The target is the 50S ribosomal protein L17 from Gammaproteobacteria, a protein that sits against RNA in the ribosome. The binder is a 92-residue minibinder with three helices. The site poses a mixed chemical problem. Much of it is basic, crowded with arginine and lysine, yet nonpolar side chains such as methionine, phenylalanine and leucine lie among the charges, along with a tyrosine and a lone glutamate. A binder can answer with acids, with greasy surface, or with both, and must decide where each belongs.

Everything here, structures and rankings alike, is computed: each verdict on binding is a prediction drawn from scoring a modelled interface, not a laboratory measurement.

Target sequence: MRHRSGKKHYNRTSSHRKAMFMNLSQALIENHTIKTTLTKAKGLRTYVEPLITLCKQDNDARRKLVFSRIRCKKTSKKLFEVVAPALKDRPGGYLRVIKRGFRPGDKAPAAQIEFVKENVSDSEELESLTEETA
Starting binder: GGEEEEDEEDAELLAKLLKNIPKFVKLILAVIFGDEDDEEGDEEAEEEAAEELEAMYAEFREMLAQMSPENQFKFAREFDRTFDRALEAEDQ

Predicted starting complex, target first:
Amino acid sequence: MRHRSGKKHYNRTSSHRKAMFMNLSQALIENHTIKTTLTKAKGLRTYVEPLITLCKQDNDARRKLVFSRIRCKKTSKKLFEVVAPALKDRPGGYLRVIKRGFRPGDKAPAAQIEFVKENVSDSEELESLTEETA
Amino acid sequence: GGEEEEDEEDAELLAKLLKNIPKFVKLILAVIFGDEDDEEGDEEAEEEAAEELEAMYAEFREMLAQMSPENQFKFAREFDRTFDRALEAEDQ
Repeated sequence: MRHRSGKKHYNRTSSHRKAMFMNLSQALIENHTIKTTLTKAKGLRTYVEPLITLCKQDNDARRKLVFSRIRCKKTSKKLFEVVAPALKDRPGGYLRVIKRGFRPGDKAPAAQIEFVKENVSDSEELESLTEETA
Repeated sequence: GGEEEEDEEDAELLAKLLKNIPKFVKLILAVIFGDEDDEEGDEEAEEEAAEELEAMYAEFREMLAQMSPENQFKFAREFDRTFDRALEAEDQ
């Protein structure tokens, strides 16, 4: 009963995980709110919030680092030029996770992760620019 | 009290953060990329990992807020390198 050299793990698995993680981050930054599982929302918050703090100072080294994590030029630009300025007065806690019950399919706890609304005028401007009436 | 503790405290905060980056990265990977491959896995284990991650992040956030922007960048750079290494190690 010796184990064979069976392989349980492929290199492409980590590449797929990285791409999904980057896509979730991009979607959050582009749409300001996304729905996902509760555990993913908590994990995503811990990844994205330090990036936002990093973007409060804008220089070439920081732009390179943020791009290496996000891998999307449009999203990275938005972080530096729109998101960070809107949150410049907040020292942390830029994202909140809202419990949304359970997903019907797999019964996983659902959540919504979104940027925190504030009473500052910059938040009002951001909100106005992204609103579309149906 | 002591008047020389400021420099030692800042160095201790950064060193503590850098030392714990591997664990932090491992938790993030487990929480975000856990058994999405539809293993009827242990949902309680996923929730435990998420709770541990939140506790660790709360501590990290407090320490990062006390640091200069330069030290915040050093953390972010080392975190990025460690994250990529952890992904590569899982591939091998």

The starting binder is the first baseline. Each step is compared with the current baseline and replaces it only if it ranks higher.

## Step 1: Glu36Met + Leu53Arg + Glu54Gln + Phe79Tyr

These substitutions touch all three binder helices. Together they rank far lower, so the baseline stays. Before the change, Glu36 pairs with the target's Lys40, Glu54 with Lys42 and Arg45, while Leu53 rests on Thr46 and Phe79 on Tyr47. Afterwards the model settles on no trustworthy arrangement, so new contacts cannot be read. A likely factor is charge: the set removes two acids and adds an arginine facing a basic surface.

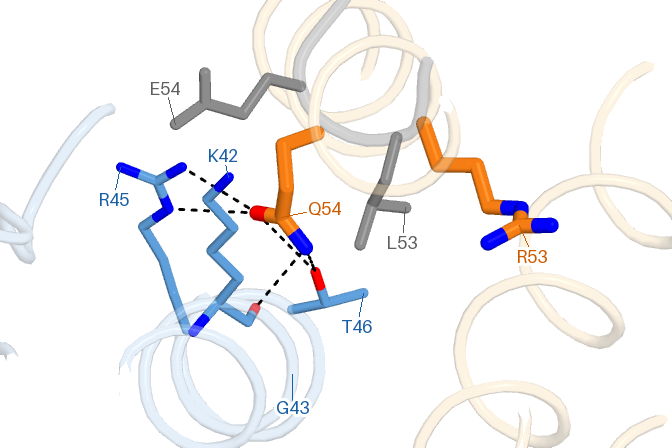
Glu54Gln and Leu53Arg near the target's Lys42, Gly43, Arg45 and Thr46, with old side chains gray, new ones orange and target residues blue. These views use one predicted model apiece and draw its polar contacts as dashes; some don't hold up in repeat predictions, and the text doesn't count them.

## Step 2: Phe79Ser

Position 79 lies on the third helix. This single substitution is predicted to leave binding about where it was, and the baseline is kept. Phe79 covers the target's Tyr47; Ser79 gives that up and hydrogen-bonds to Arg69 instead. The new polar contact may offset the lost aromatic one.

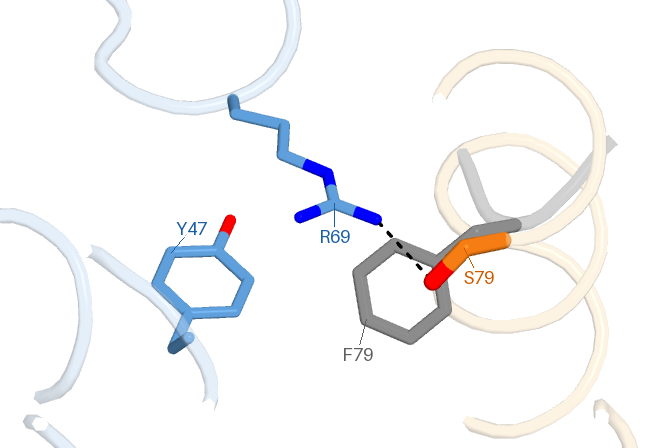
Phe79Ser beside the target's Tyr47 and Arg69.

## Step 3: Glu46Asp

Position 46, on the second helix, swaps one acid for a shorter one. The ranking hardly moves, and the baseline is unchanged. Both side chains only graze the target's Thr39. With the charge preserved and so little contact at stake, a neutral result is unsurprising.

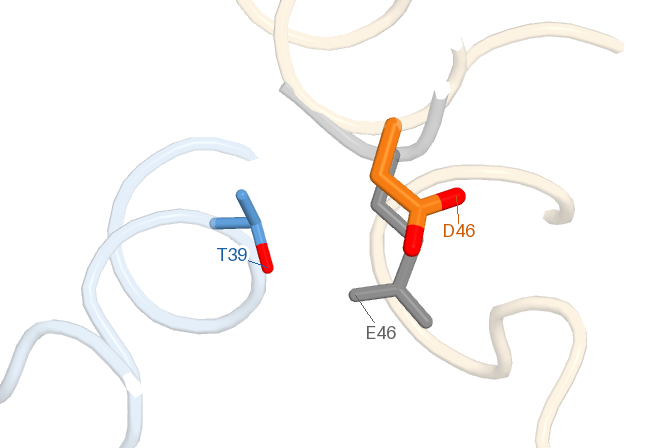
Glu46Asp near the target's Thr39.

## Step 4: Glu36Met

Here one substitution from step 1 is tried alone, on the first helix. It is expected neither to help nor to hurt, and the baseline stays. Glu36 loses its salt bridge to the target's Lys40, but Met36 lies against Arg12. Nonpolar contact may compensate for the missing charge pair. By itself, then, this change does not reproduce the collapse of step 1.

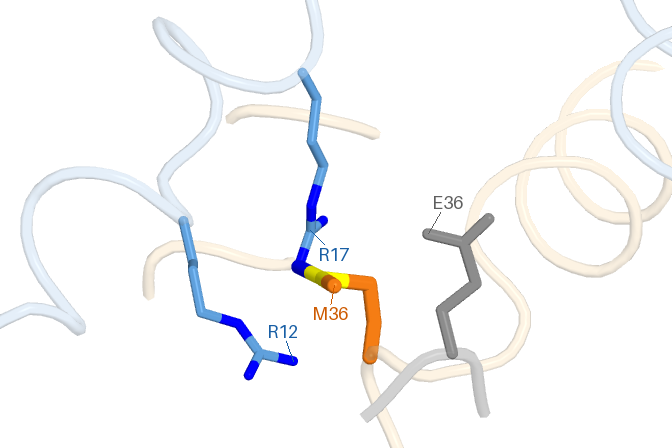
Glu36Met near the target's Arg12 and Arg17, with the old binder laid onto the new pose.

## Step 5: Ile28Leu

Position 28 is on the first helix, and the exchange is between two nonpolar side chains of equal size. It ranks higher, and Leu28 is carried forward in a new baseline. Ile28 only skims the target's Thr46, whereas Leu28 sits against Gly43. Asp80 loses its salt bridge to Arg69 in this model, yet the prediction still improves. The differently branched side chain probably fits this spot better.

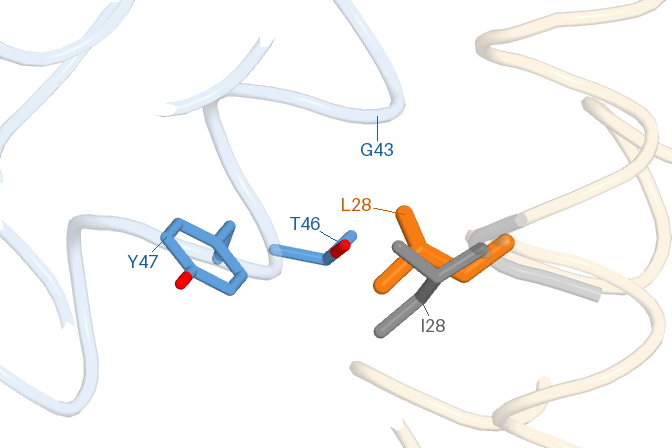
Ile28Leu near the target's Gly43, Thr46 and Tyr47.

## Step 6: Asp80Asn

On the third helix, an acid becomes its neutral, similarly sized amide. The design ranks level with the baseline, which stays. Asp80 lies against the target's Leu65 and Arg69; Asn80 keeps both contacts and adds a hydrogen bond to Ser68. Similar size probably explains why so little changes.

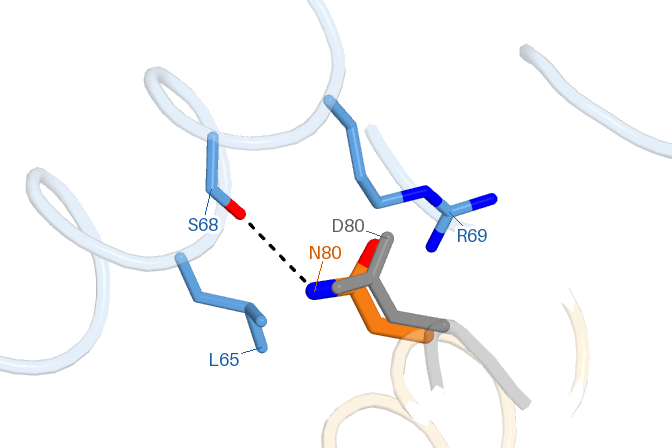
Asp80Asn near the target's Leu65, Ser68 and Arg69.

## Step 7: Ile32Met

Position 32 is one helical turn beyond Leu28. The substitution is predicted to boost binding, so Met32 joins Leu28 in the new baseline. Ile32 touches only the target's Phe21. Met32 reaches Met20, Phe21, Lys40 and Gly43, and the neighbouring Leu29 and Phe33 also gain contacts. A longer, flexible nonpolar side chain plausibly covers more of this uneven patch.

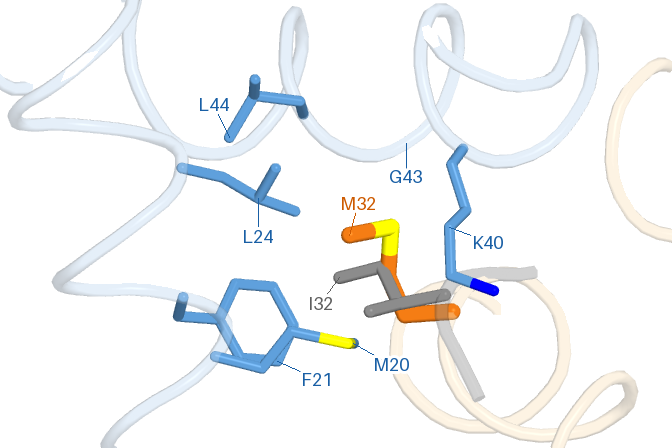
Ile32Met among the target's Met20, Phe21, Leu24, Lys40, Gly43 and Leu44.

## Step 8: Phe24Leu + Phe33Met + Tyr57Ala + Asp91Glu

Three aromatic side chains shrink or disappear, and one acid lengthens. The set ranks lower, and the baseline holds. Leu24 still rests on the target's Thr46, but Met33 keeps Arg17 and loses Met20 and Phe21. Ala57 retains only Thr46, without the contacts of Tyr57 to Glu49 and Pro50. Glu91 loses the hydrogen bond that Asp91 makes to Ser14. Lost aromatic surface is a reasonable suspect, though the combination cannot say which change matters most.

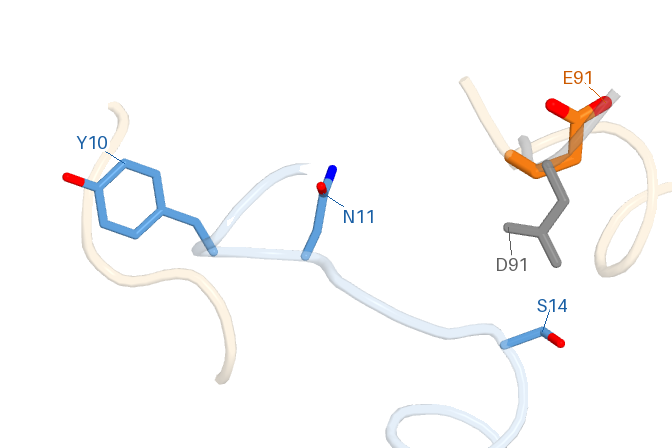
Asp91Glu near the target's Tyr10, Asn11 and Ser14.

## Step 9: Tyr57Asn

This step tests position 57, on the second helix, alone. It is predicted to diminish binding, and the baseline keeps its tyrosine. Tyr57 lies against the target's Thr46, Glu49 and Pro50 and hydrogen-bonds to Glu49. Asn57 keeps the hydrogen bond and Thr46 but loses the rest of the packing. The inference is that the aromatic bulk matters, not just the polar contact.

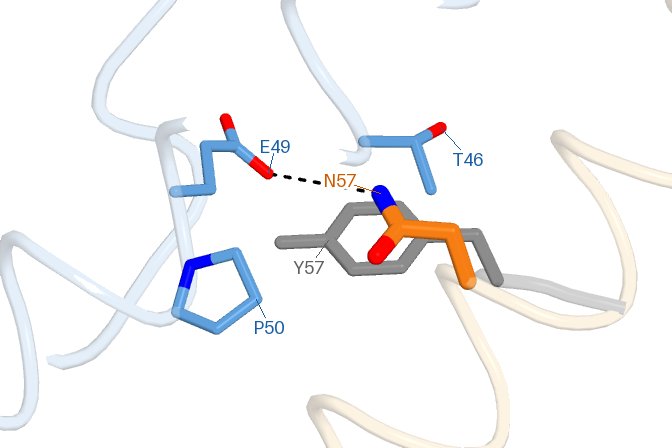
Tyr57Asn near the target's Thr46, Glu49 and Pro50.

## Step 10: Arg77Lys

On the third helix, one positively charged side chain replaces another. The outcome is a tie, and the baseline stays. Arginine and lysine alike make only a marginal contact with the target's Leu65, so there is little to gain or lose.

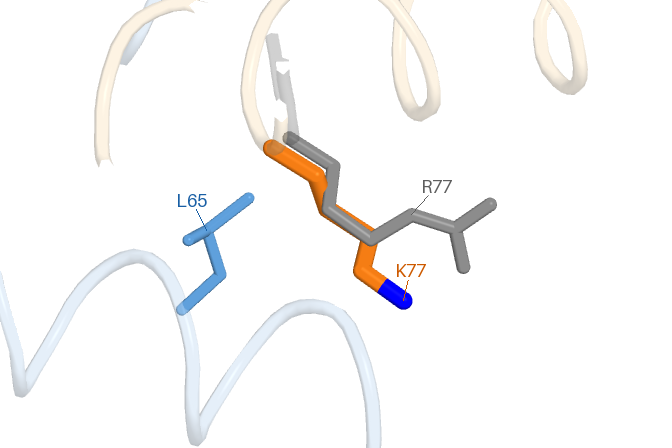
Arg77Lys near the target's Leu65.

## Step 11: Asp35Ser

Position 35 sits near the end of the first helix. Removing its charge makes no appreciable difference to the ranking, and Asp35 remains in the baseline. Asp35 forms a salt bridge with the target's Lys40; Ser35 makes no lasting contact. This charge pair seems to contribute little by itself.

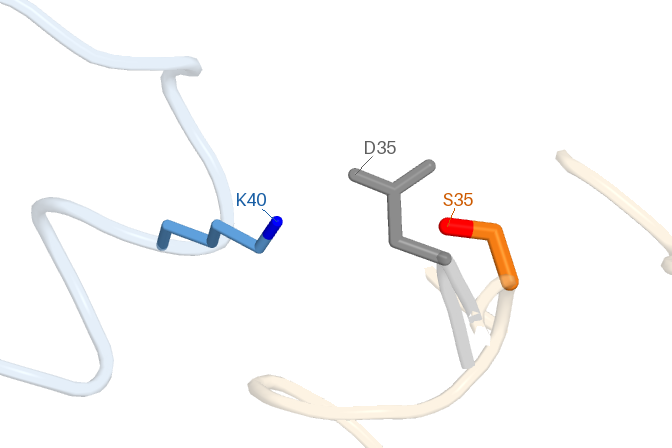
Asp35Ser near the target's Lys40.

## Step 12: Leu28Arg + Leu53Ala + Glu54Asp + Leu87Asp

Three leucines are replaced and one acid is shortened. The combination is expected to hurt badly, ranking far lower, and the baseline stands. The binder shifts on the target. Arg28 trades contacts with Phe21 and Gly43 for Tyr47 and a hydrogen bond to the backbone of Thr46. Ala53 hardly meets Thr46, and Asp54 keeps Lys42 in contact but pairs only with Arg45. Asp87 gains a salt bridge to Lys18 and a hydrogen bond to Ser14. These polar gains apparently do not repay the lost nonpolar surface.

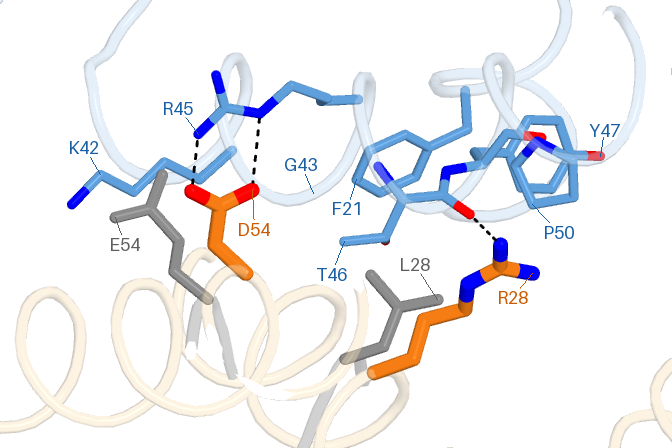
Leu28Arg and Glu54Asp near the target's Phe21, Lys42, Gly43, Arg45, Thr46, Tyr47 and Pro50.

## Step 13: Phe24Leu + Val31Gly + Leu87Pro + Glu90Gln

Two changes fall on the first helix and two on the third. The set ranks lower, leaving the baseline in place. Leu24 and Gly31 retain only slight contact with the target's Thr46 and Thr39. Pro87 loses Arg17 and Lys18, and Gln90 loses the salt bridge to Arg17. Glycine and proline generally disfavor helices, which may contribute, but no single change can be blamed.

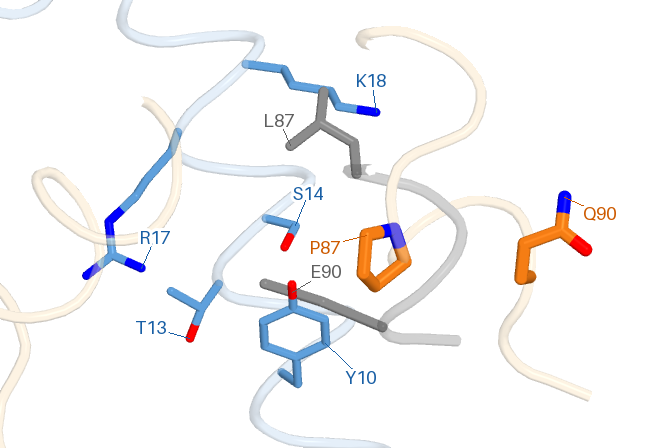
Leu87Pro and Glu90Gln near the target's Tyr10, Thr13, Ser14, Arg17 and Lys18.

## Step 14: Leu64Phe + Phe73Leu + Asp80Met + Glu90Met

One substitution is on the second helix and three are on the third. Together they rank higher, and all four enter the new baseline. Phe64 meets the target's Pro50, Thr53 and Leu54, where Leu64 touches nothing. Leu73 makes weaker contact than Phe73 with Ala61, Arg62 and Leu65, and loses Leu54. Met80 keeps Leu65 and Arg69 without the salt bridge to Arg69; Met90 rests on Arg17 instead of pairing with it. Added nonpolar surface may outweigh the lost charges, but the credit cannot be divided.

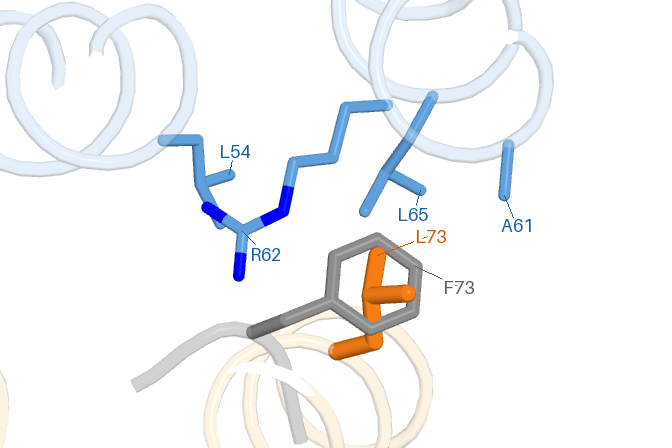
Phe73Leu near the target's Leu54, Ala61, Arg62 and Leu65.

## Step 15: Asp37Met + Glu54Ala + Tyr57His + Pro69Asp

These changes span a loop and the second and third helices. The group is predicted to diminish binding, so the baseline remains. Position 37 touches nothing before or after. Ala54 loses the salt bridges to the target's Lys42 and Arg45. His57 keeps Thr46 and Glu49 but not Pro50. Asp69 retains the existing contacts and adds a salt bridge to Arg62, which does not rescue the set. Losing the acid at 54 is one plausible cause among several.

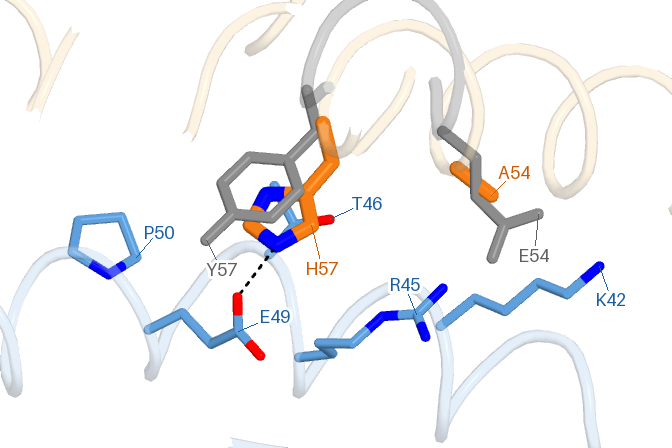
Tyr57His and Glu54Ala near the target's Lys42, Arg45, Thr46, Glu49 and Pro50.

## Step 16: Pro69Ser

Position 69, on the third helix, is now changed alone. The new design ranks alongside the baseline, which is retained. Pro69 lies against the target's Gln57, and its backbone hydrogen-bonds to Arg62. Ser69 preserves that backbone bond and adds side-chain hydrogen bonds to Gln57 and Arg62. The extra polar contacts bring no predicted gain, and the contacts alone do not show why.

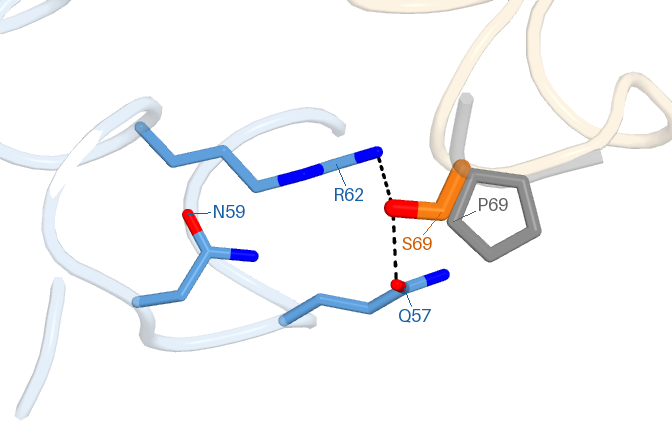
Pro69Ser near the target's Gln57, Asn59 and Arg62.

## Step 17: Arg61Met

On the second helix, a charged side chain becomes a nonpolar one. The substitution ranks lower, and Arg61 stays in the baseline. Arg61 lies against the target's Gly92, while Met61 moves to Pro50. One possible reason is the lost positive charge: in the starting model, Arg61 pairs with the target's Glu49.

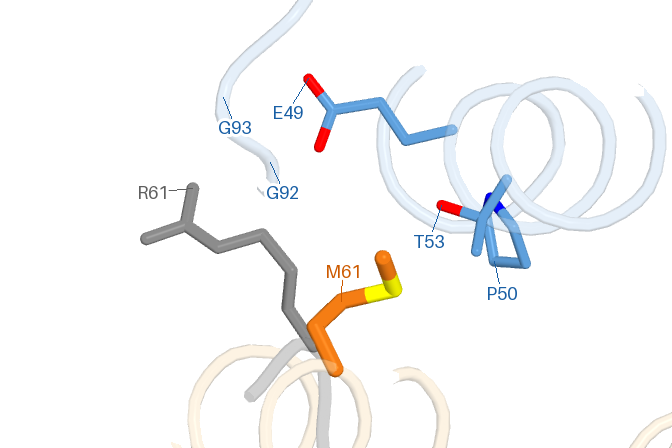
Arg61Met near the target's Glu49, Pro50, Thr53, Gly92 and Gly93.

## Step 18: Phe33His + Leu53Phe + Tyr57Asn + Asp84Lys

This set alters contact positions on all three helices. It ranks far lower, and the baseline is unchanged. Phe33 normally covers the target's Arg17, Met20 and Phe21; Leu53 meets Thr46; Tyr57 holds Thr46, Glu49 and Pro50; Asp84 pairs with Lys18 and Arg69. No dependable arrangement emerges after the change. Lys84 would put positive charge where the target is already positive, a plausible contributor alongside the loss of Tyr57.

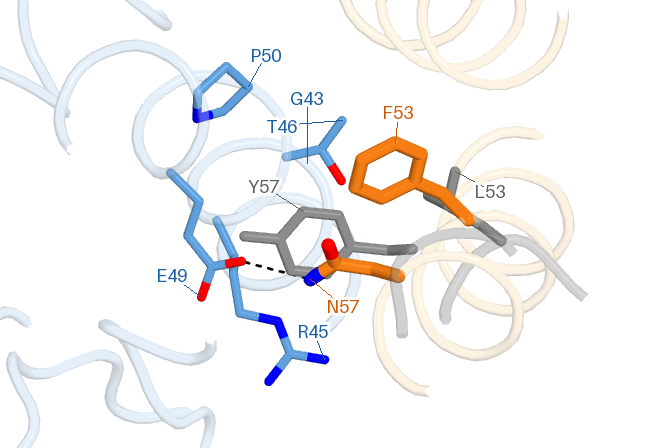
Tyr57Asn and Leu53Phe near the target's Gly43, Arg45, Thr46, Glu49 and Pro50.

## The best design

The best design is the baseline from step 14. It carries Ile28Leu, Ile32Met, Leu64Phe, Phe73Leu, Asp80Met and Glu90Met, and ranks far higher than the starting binder.

Best binder: GGEEEEDEEDAELLAKLLKNIPKFVKLLLAVMFGDEDDEEGDEEAEEEAAEELEAMYAEFREMFAQMSPENQLKFAREFMRTFDRALEAMDQ

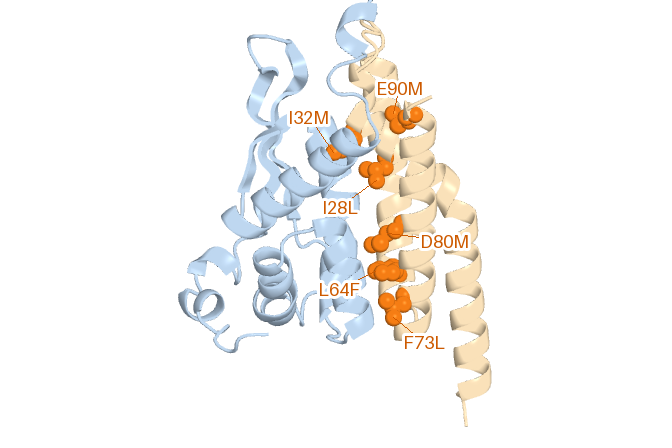
The whole complex, with the target pale blue, the binder pale orange and the side chains that differ from the start shown as orange spheres.

## What this target wants from a binder

The predictions favor a nonpolar core with acids placed around it. On the first helix, Leu28 and Met32 have the clearest support, since each helps alone; they cover the target's Phe21 and Gly43, and Met32 also reaches Met20 and Lys40. Phe24, Val31 and Phe33 extend this surface, but they are altered only in losing combinations, so their individual worth is less certain.

On the second helix, Tyr57 deserves protection: asparagine alone ranks lower there, and alanine and histidine appear only in sets that also rank lower. Arg61 is likewise supported by a single test. Leu53 and an acid at 54, facing the target's Thr46, Lys42 and Arg45, look sensible, though every test of them is part of a group. Phe64, Leu73, Met80 and Met90 succeed together, so none has proven value alone.

On the third helix, keeping Leu87 nonpolar and Asp84 acidic is a reasonable but unisolated choice. Other positions look tolerant: single changes at 35, 36, 46, 69, 77 and 79 barely alter the prediction, as does Asp80Asn. A salt bridge or hydrogen bond is therefore not automatically worth adding.

What to avoid follows with similar caution: new positive charge against the basic surface, loss of aromatic bulk at 57, and glycine or proline within the contact helices.